Client: A lysine on one of the target's helices meets an antibody aspartate in a salt bridge. The target is a restriction endonuclease from an unclassified Mesorhizobium, possibly just one domain: MGRLLLLWQDASISTKSIDVSCDLPAAIGLGRATIGCAHVYNQRARGFAATAPLIIGRSMHSSISSHCAGAERVPKAAQAEITQVIAAIDVVAGRGTAPRIRDQFITGLKGRGWSGEVPVSRDSDMTITSMKDGIGLCMQTGNMARMYADLIKLQTLYLDNAITAAVIVLPSQPLALQIGDNIAQATRLERELEIFRKAYHVPTLLIALE

My starting antibody Fv is: VH: EVQLEQSGAELMKPGASVKISCKATGYTLTDYVMEWIKQRPGHSLEWIGEISLAAGETYYNEKVKGKVTFTADASSNTAYMQLSSLTSEDSAVYYCARYDSGFDYWGQGTTLTVSS VL: DIELTQSPATLSVTPGDSVSLSCRASQSVRFNLHWYQQKSHESPRLLIKYVRFLESGIPSRFSGSGSGTDFTLSINSVETEDFGVYFCQQKLKGYATFGGGTKLDIK

Computed backbone of the complex, before any changes:
Amino acid sequence: MGRLLLLWQDASISTKSIDVSCDLPAAIGLGRATIGCAHVYNQRARGFAATAPLIIGRSMHSSISSHCAGAERVPKAAQAEITQVIAAIDVVAGRGTAPRIRDQFITGLKGRGWSGEVPVSRDSDMTITSMKDGIGLCMQTGNMARMYADLIKLQTLYLDNAITAAVIVLPSQPLALQIGDNIAQATRLERELEIFRKAYHVPTLLIALE
Amino acid sequence: EVQLEQSGAELMKPGASVKISCKATGYTLTDYVMEWIKQRPGHSLEWIGEISLAAGETYYNEKVKGKVTFTADASSNTAYMQLSSLTSEDSAVYYCARYDSGFDYWGQGTTLTVSS
Amino acid sequence: DIELTQSPATLSVTPGDSVSLSCRASQSVRFNLHWYQQKSHESPRLLIKYVRFLESGIPSRFSGSGSGTDFTLSINSVETEDFGVYFCQQKLKGYATFGGGTKLDIK
Repeated sequence: MGRLLLLWQDASISTKSIDVSCDLPAAIGLGRATIGCAHVYNQRARGFAATAPLIIGRSMHSSISSHCAGAERVPKAAQAEITQVIAAIDVVAGRGTAPRIRDQFITGLKGRGWSGEVPVSRDSDMTITSMKDGIGLCMQTGNMARMYADLIKLQTLYLDNAITAAVIVLPSQPLALQIGDNIAQATRLERELEIFRKAYHVPTLLIALE
Repeated sequence: EVQLEQSGAELMKPGASVKISCKATGYTLTDYVMEWIKQRPGHSLEWIGEISLAAGETYYNEKVKGKVTFTADASSNTAYMQLSSLTSEDSAVYYCARYDSGFDYWGQGTTLTVSS
Repeated sequence: DIELTQSPATLSVTPGDSVSLSCRASQSVRFNLHWYQQKSHESPRLLIKYVRFLESGIPSRFSGSGSGTDFTLSINSVETEDFGVYFCQQKLKGYATFGGGTKLDIK
């Protein structure tokens, strides 16, 4: 009780790096330099820990955006792991391919010590996709409405002190159009997180699949 | 379905080296991190470390640096732990275990006895 | 390094009793605490992951609670098959530790 009250009082001392409300996002725009050129035939040197071999052809690319200091709160090693797993996806995007993209992504994460699905509550089968070291992860390649459920699940775990930061992996708008109708996509979520800032204030890194 | 089968009991002299194997069936070794755990008689479980084939990384408990080496052979779906410069303190049961949110599958254990 | 302290070291009970086993972490492990059972001459078995979620096939008389530094494994109406040693375990930043264990004995 008293520690929670300190967090509320510390909102008036916003110079600290720990508060319930977040600063203006220092976003690395998801649509800036990478959306128009994301599907080149080699692995880009995105991130600084990537040592994967050059892959000719169908390399999956990624770009990031930061919500509530997510890029600072998610460890660089975790960012590098996720980026390497994404780059290793060899599925040619098209209608009906989302399950294969998801399966390769999850398998790659587990090989690097990320968990299987993590329940949000004992009394429900609601889950987030994965977790490692207090970083909760949701991958959303399905219907657009499901990305809002992901926000609520992550916010719940954050308020329960189960996670300290989150990662959301979802298609870029061009990739979402290739996969199907009404698919969750990163540009929309980034814009809407600005609107939802008070309702969703988990330090979150958005990663767009390209 | 998923099984981890370890090599048999070892009786070793001080100063020798031993290599314990852990063969995985029912899944591909590179898809999960492999953990190694020590249990001396009358003691708790001690985490030795882990290997990620997918990342090409190993992590060791600081207490065992220089004594333990993890390797694996993807073609035989088998992980290995080598212990060097054996002492009586190395006498224990050694387990391999798969990491999937917790250690969900364990080998049957390998008993190592180091005696003069 | 994160130490896990389990108490009591031994707990003697009659079948049908309900018990609680304690695990305390030297610093917060948040949600990253798991429980294992080890019966005599067997490998450990995962019971509960992430404080409170039962592994598949584990009876519902087992439950877990706690957060941060203080955690509890509860067994409602102990059965004879439940006797053995119980360990808590955490894993953060690629480093895992186990508690000292609590032995559950028949009275």

Consultant: That lysine is K110. Numbering is sequential along each chain; binder residues carry VH or VL, and all others are the target's. None of these designs has been made or tested, so structures and binding effects alike are predictions. Each design is compared with the parent, the best so far.

Client: Is VL L92Y bad news for binding?

Consultant: No, the predicted news is neutral. In CDR-L3, leucine grazes D133, whereas tyrosine rests against it, and VH A55 picks up R112. The closer fit brings no clear benefit, so the parent stays.

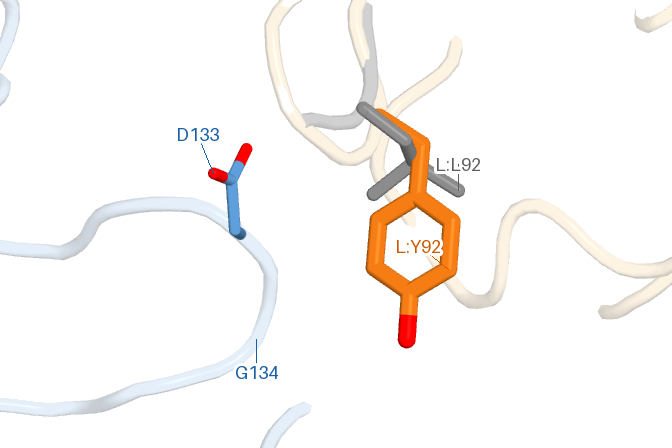
VL L92Y near D133 and G134, with the old side chain gray, the new one orange and target residues blue. Throughout, dashed lines are the polar contacts of just the one model drawn; the text goes by what most predictions agree on, which may be fewer bonds.

Client: Can VL L92H out-bind the parent?

Consultant: No, it is predicted to tie. Histidine only brushes D133, as leucine does, suggesting this position contributes little.

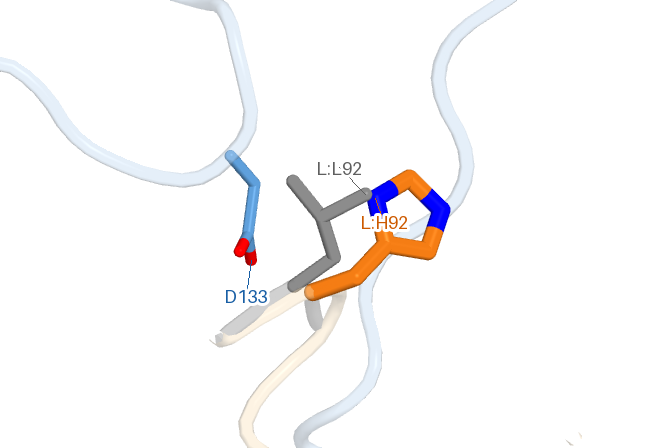
VL L92H near D133, with the old binder laid onto the new pose.

Client: Which binds more tightly, VH V33H or the parent?

Consultant: The parent, by a wide predicted margin. This CDR-H1 valine lies against R112. Histidine keeps that contact, reaches G113 and hydrogen-bonds to the G111 and G113 backbone. Those gains don't explain the loss; perhaps a larger, polar ring is costly to bury here.

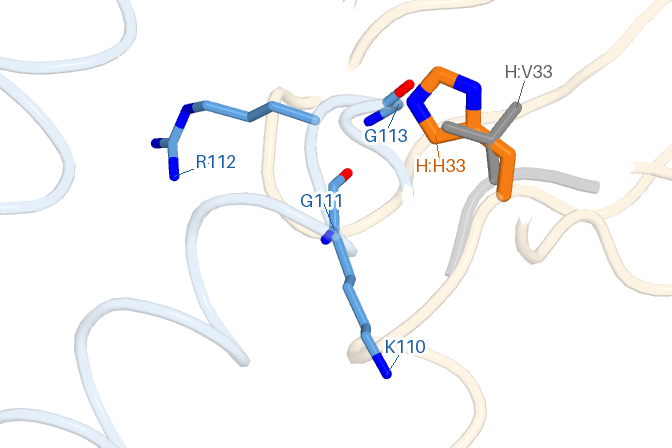
VH V33H beside K110, G111, R112 and G113.

Client: Would VH A54P, VH S101A and VL K93P together help or hurt?

Consultant: Hurt badly, the prediction says. In the parent, VH A54 and VL K93 hydrogen-bond through their backbones to R112 and D133, while VH S101 bonds to the G116 backbone. Proline lacks a backbone NH and alanine a hydroxyl, so those bonds could be at risk. But the variant's placement is too uncertain to read, and no mutation can be singled out.

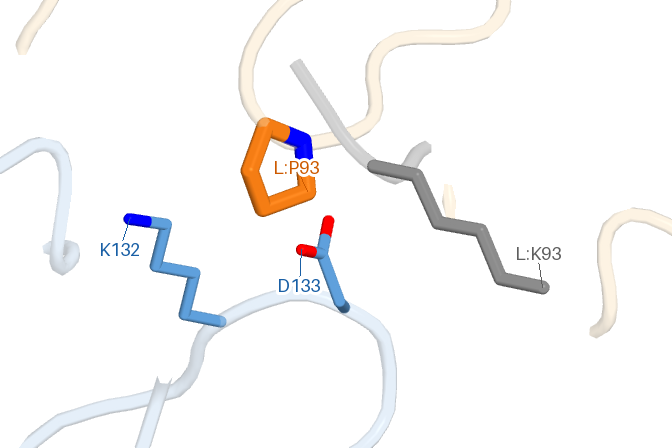
VL K93P near K132 and D133, with the variant laid onto the parent's pose.

Client: Does VL R52F make a better or a worse binder?

Consultant: A better one, as modelled, and it becomes the parent. The CDR-L2 arginine only skims V120, R122 and D160. Phenylalanine settles against R122, and VL R30 gains contact with A162. An uncharged ring probably makes a better neighbour for R122 than another positive charge.

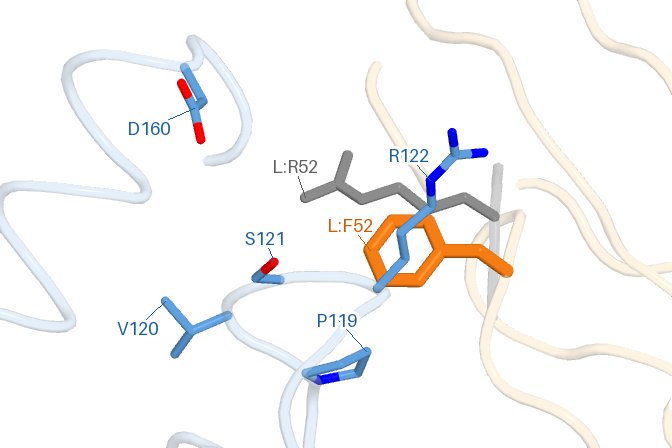
VL R52F beside P119, V120, S121, R122 and D160.

Client: If I introduce VH A54D, does binding go down?

Consultant: Yes, predicted binding drops. This CDR-H2 alanine nestles against G111 and R112, its backbone hydrogen-bonding to R112. Aspartate keeps the G111 contact but trades the rest for a salt bridge with R112, which may not repay the cost of stripping water from the charges.

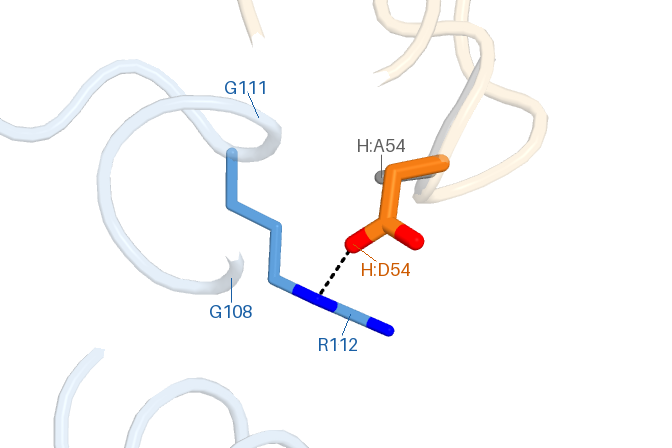
VH A54D near G108, G111 and R112.

Client: Is combining VH Y32T, VH S52R and VL N32L bad news?

Consultant: Yes, predicted binding suffers greatly. Threonine at VH 32 gives up tyrosine's packing on K110. Arginine at VH 52 reaches R112, but loses serine's hydrogen bond to the G111 backbone and sits near the like-charged K132. VL 32 hardly meets M131 either way. The VH A54 bond to R112 also goes, as does packing of VH Y99 on G113 and VL Y50 on M131. The blame can't be apportioned.

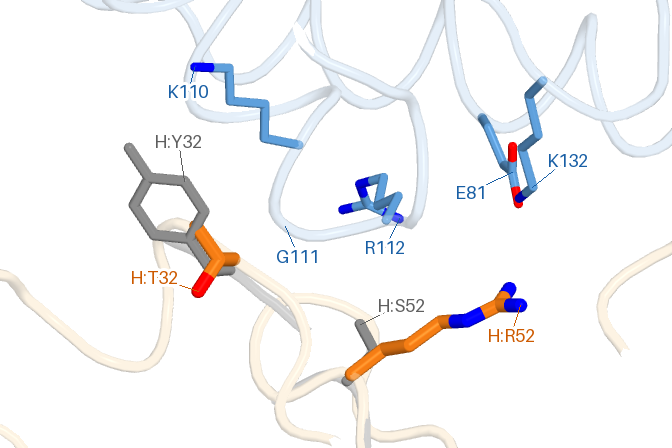
VH S52R and VH Y32T near E81, K110, G111, R112 and K132.

Client: Can VL F31I out-bind the parent?

Consultant: Yes, it is predicted to, and it is carried forward. In CDR-L1, phenylalanine contacts A162; isoleucine contacts M131 as well, and the binder shifts position. A smaller, branched side chain may fit this hydrophobic spot more comfortably.

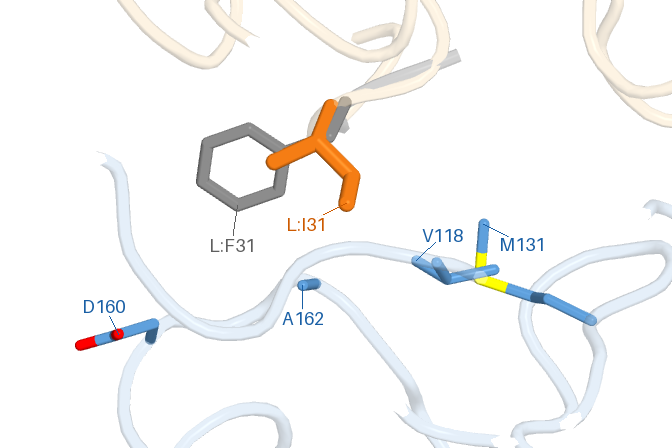
VL F31I among V118, M131, D160 and A162.

Client: Which binds more tightly, VH Y99Q or the parent?

Consultant: Neither; they look equivalent in the prediction. The CDR-H3 tyrosine lies on G113, whereas glutamine hydrogen-bonds to its backbone. VH D100 loses its bond to G116 but packs against K110, while VL R30 gains packing on T164 and VL Y50 on S115. The changes seem to cancel.

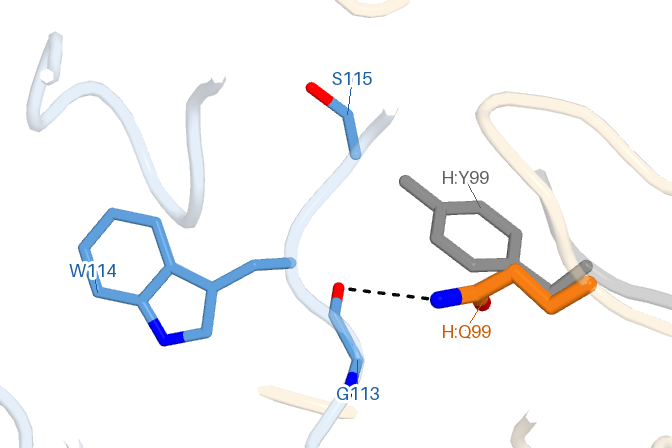
VH Y99Q beside G113, W114 and S115.

Client: Would VH Y99F, VL F53W and VL K93N together help or hurt?

Consultant: They are predicted to help, giving a new parent. VH 99 still covers G113 without its hydroxyl, and VL 93 keeps its backbone bond to D133. At VL 53 in CDR-L2, phenylalanine contacts P119, while the broader tryptophan also spans E117 and T127. That is a plausible source of the gain, but no design isolates it.

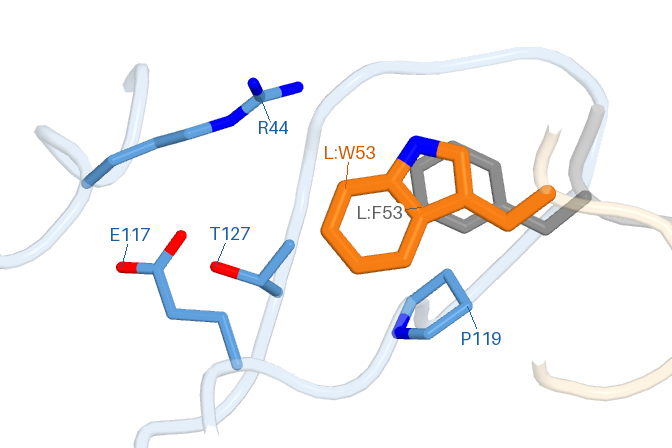
VL F53W near R44, E117, P119 and T127.

Client: Does VL F52W make a better or a worse binder?

Consultant: Neither; predicted binding stays comparable. Phenylalanine by now lies along P119, S121 and R122, and tryptophan covers the same stretch, so the extra bulk seems to add nothing.

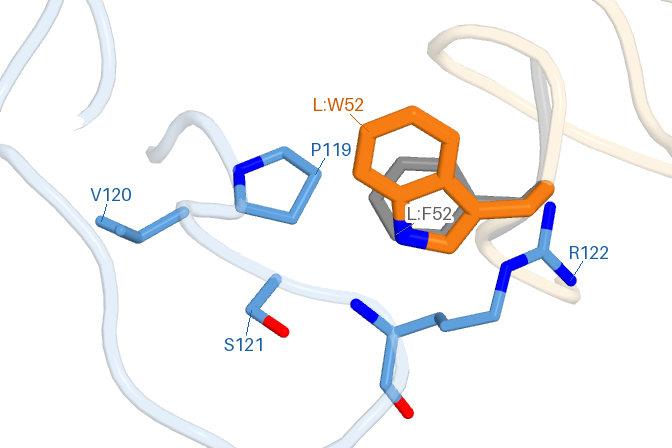
VL F52W along P119, V120, S121 and R122.

Client: If I introduce VH T28S, VH Y32W and VL I31V, does binding go down?

Consultant: No, it is expected to hold steady. VH 28 has no lasting target contact either way, and tryptophan at VH 32 leans on K110 as tyrosine does. Valine at VL 31 keeps A162 but loses M131, so that contact may be dispensable, unless another mutation compensates.

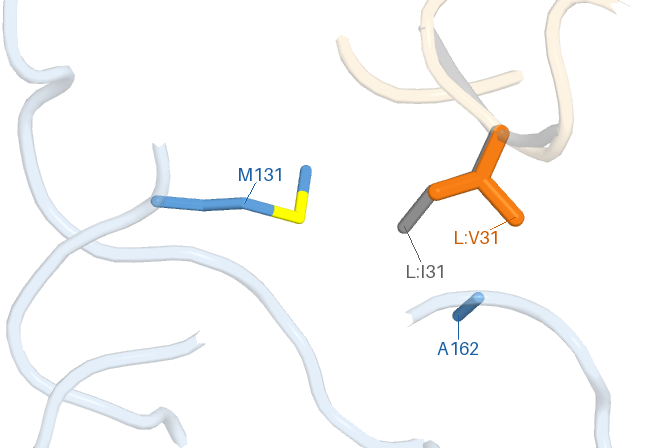
VL I31V near M131 and A162, with the old binder laid onto the new pose.

Client: Is VL Y50M bad news for binding?

Consultant: Yes, predicted binding weakens. This CDR-L2 tyrosine hydrogen-bonds to S115 and packs against V118, P119 and M131. Methionine merely grazes S115 and V118, the binder shifts, and VL W53 loses T127. A flexible chain apparently can't replace the rigid ring and its hydroxyl.

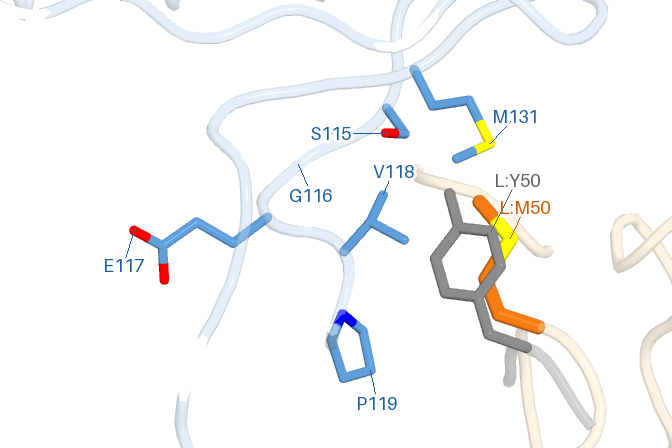
VL Y50M near S115, G116, E117, V118, P119 and M131.

Client: Can VL F52Y out-bind the parent?

Consultant: No, they tie in the prediction. Tyrosine keeps phenylalanine's contacts with P119, S121 and R122 and adds a hydrogen bond to the S121 backbone. That bond may simply replace one with water; the ring seems to be what matters.

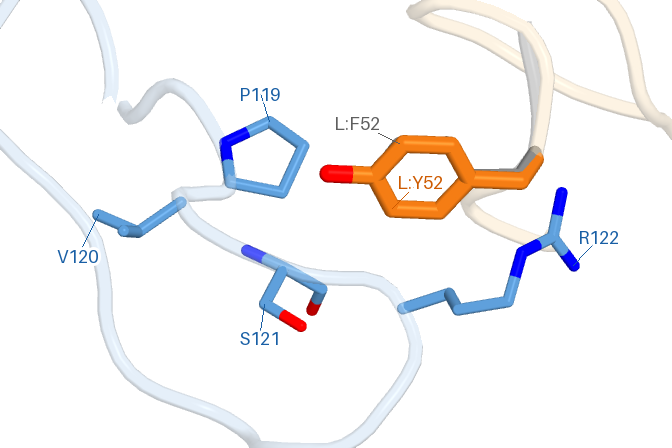
VL F52Y along P119, V120, S121 and R122.

Client: Which binds more tightly, VH A55N or the parent?

Consultant: Neither, as modelled. Alanine and asparagine both sit at the fringe of R112. Neighbouring VH A54 loses its backbone bond to R112 without evident cost, so losing that bond probably doesn't by itself explain the VH A54D result.

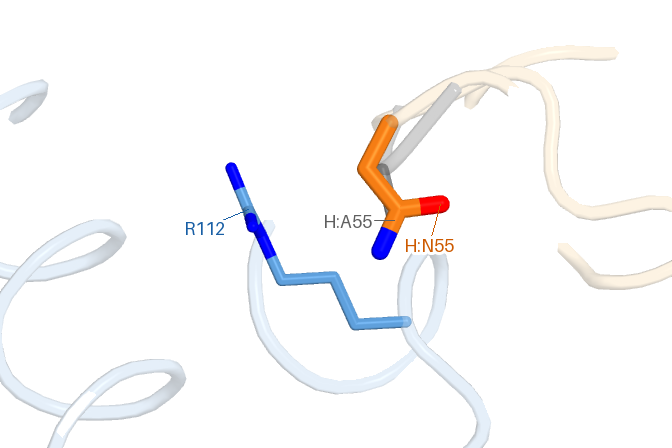
VH A55N beside R112.

Client: Would VL L92Y help or hurt the current parent?

Consultant: Neither, really, by the prediction. Tyrosine again turns a glancing contact with D133 into packing. VL R30 gains a hydrogen bond to the N161 backbone, and the VL G94 backbone bonds to D133, yet the parent stays.

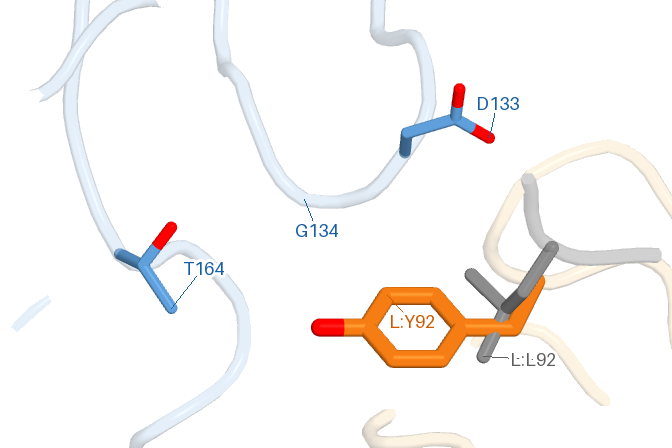
VL L92Y near D133, G134 and T164, with the old binder laid onto the new pose.

Client: Which design is best overall?

Consultant: The one carrying VH Y99F with VL F31I, R52F, F53W and K93N. It is predicted to bind far better than the start, with a confidently modelled interface: VH: EVQLEQSGAELMKPGASVKISCKATGYTLTDYVMEWIKQRPGHSLEWIGEISLAAGETYYNEKVKGKVTFTADASSNTAYMQLSSLTSEDSAVYYCARFDSGFDYWGQGTTLTVSS VL: DIELTQSPATLSVTPGDSVSLSCRASQSVRINLHWYQQKSHESPRLLIKYVFWLESGIPSRFSGSGSGTDFTLSINSVETEDFGVYFCQQKLNGYATFGGGTKLDIK

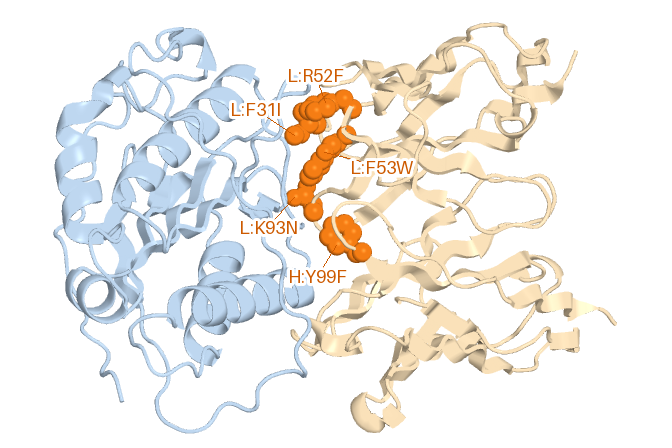
The whole final complex, with the target pale blue, the binder pale orange and side chains that differ from the start as orange spheres.

Client: So what does this target want from a binder?

Consultant: The predictions favor aromatic CDR-L2 side chains along the target's S115 to R122 loop: tyrosine at VL 50, phenylalanine, tyrosine or tryptophan at VL 52, and probably tryptophan at VL 53. Nearby, A162 and M131 suit a branched hydrophobic residue at VL 31, while VL R30 covers N161, A162 and T164. D133 is held by the backbone of VL 93.

At K110, they favor keeping VH D100 for the salt bridge and an aromatic at VH 32. The G111 to G116 stretch is met by hydrogen bonds from the VH D31 backbone and serines at VH 52 and 101, by a small alanine at VH 54, and by a ring at VH 99, where glutamine is also tolerated.

They disfavor histidine at VH 33, aspartate at VH 54, methionine at VL 50 and arginine at VL 52. Prolines at VH 54 and VL 93 and arginine at VH 52 are suspect, though seen only in combinations. Changes at VL 92 and VH 55 offer little, and an added hydrogen bond or salt bridge is no guarantee of tighter predicted binding.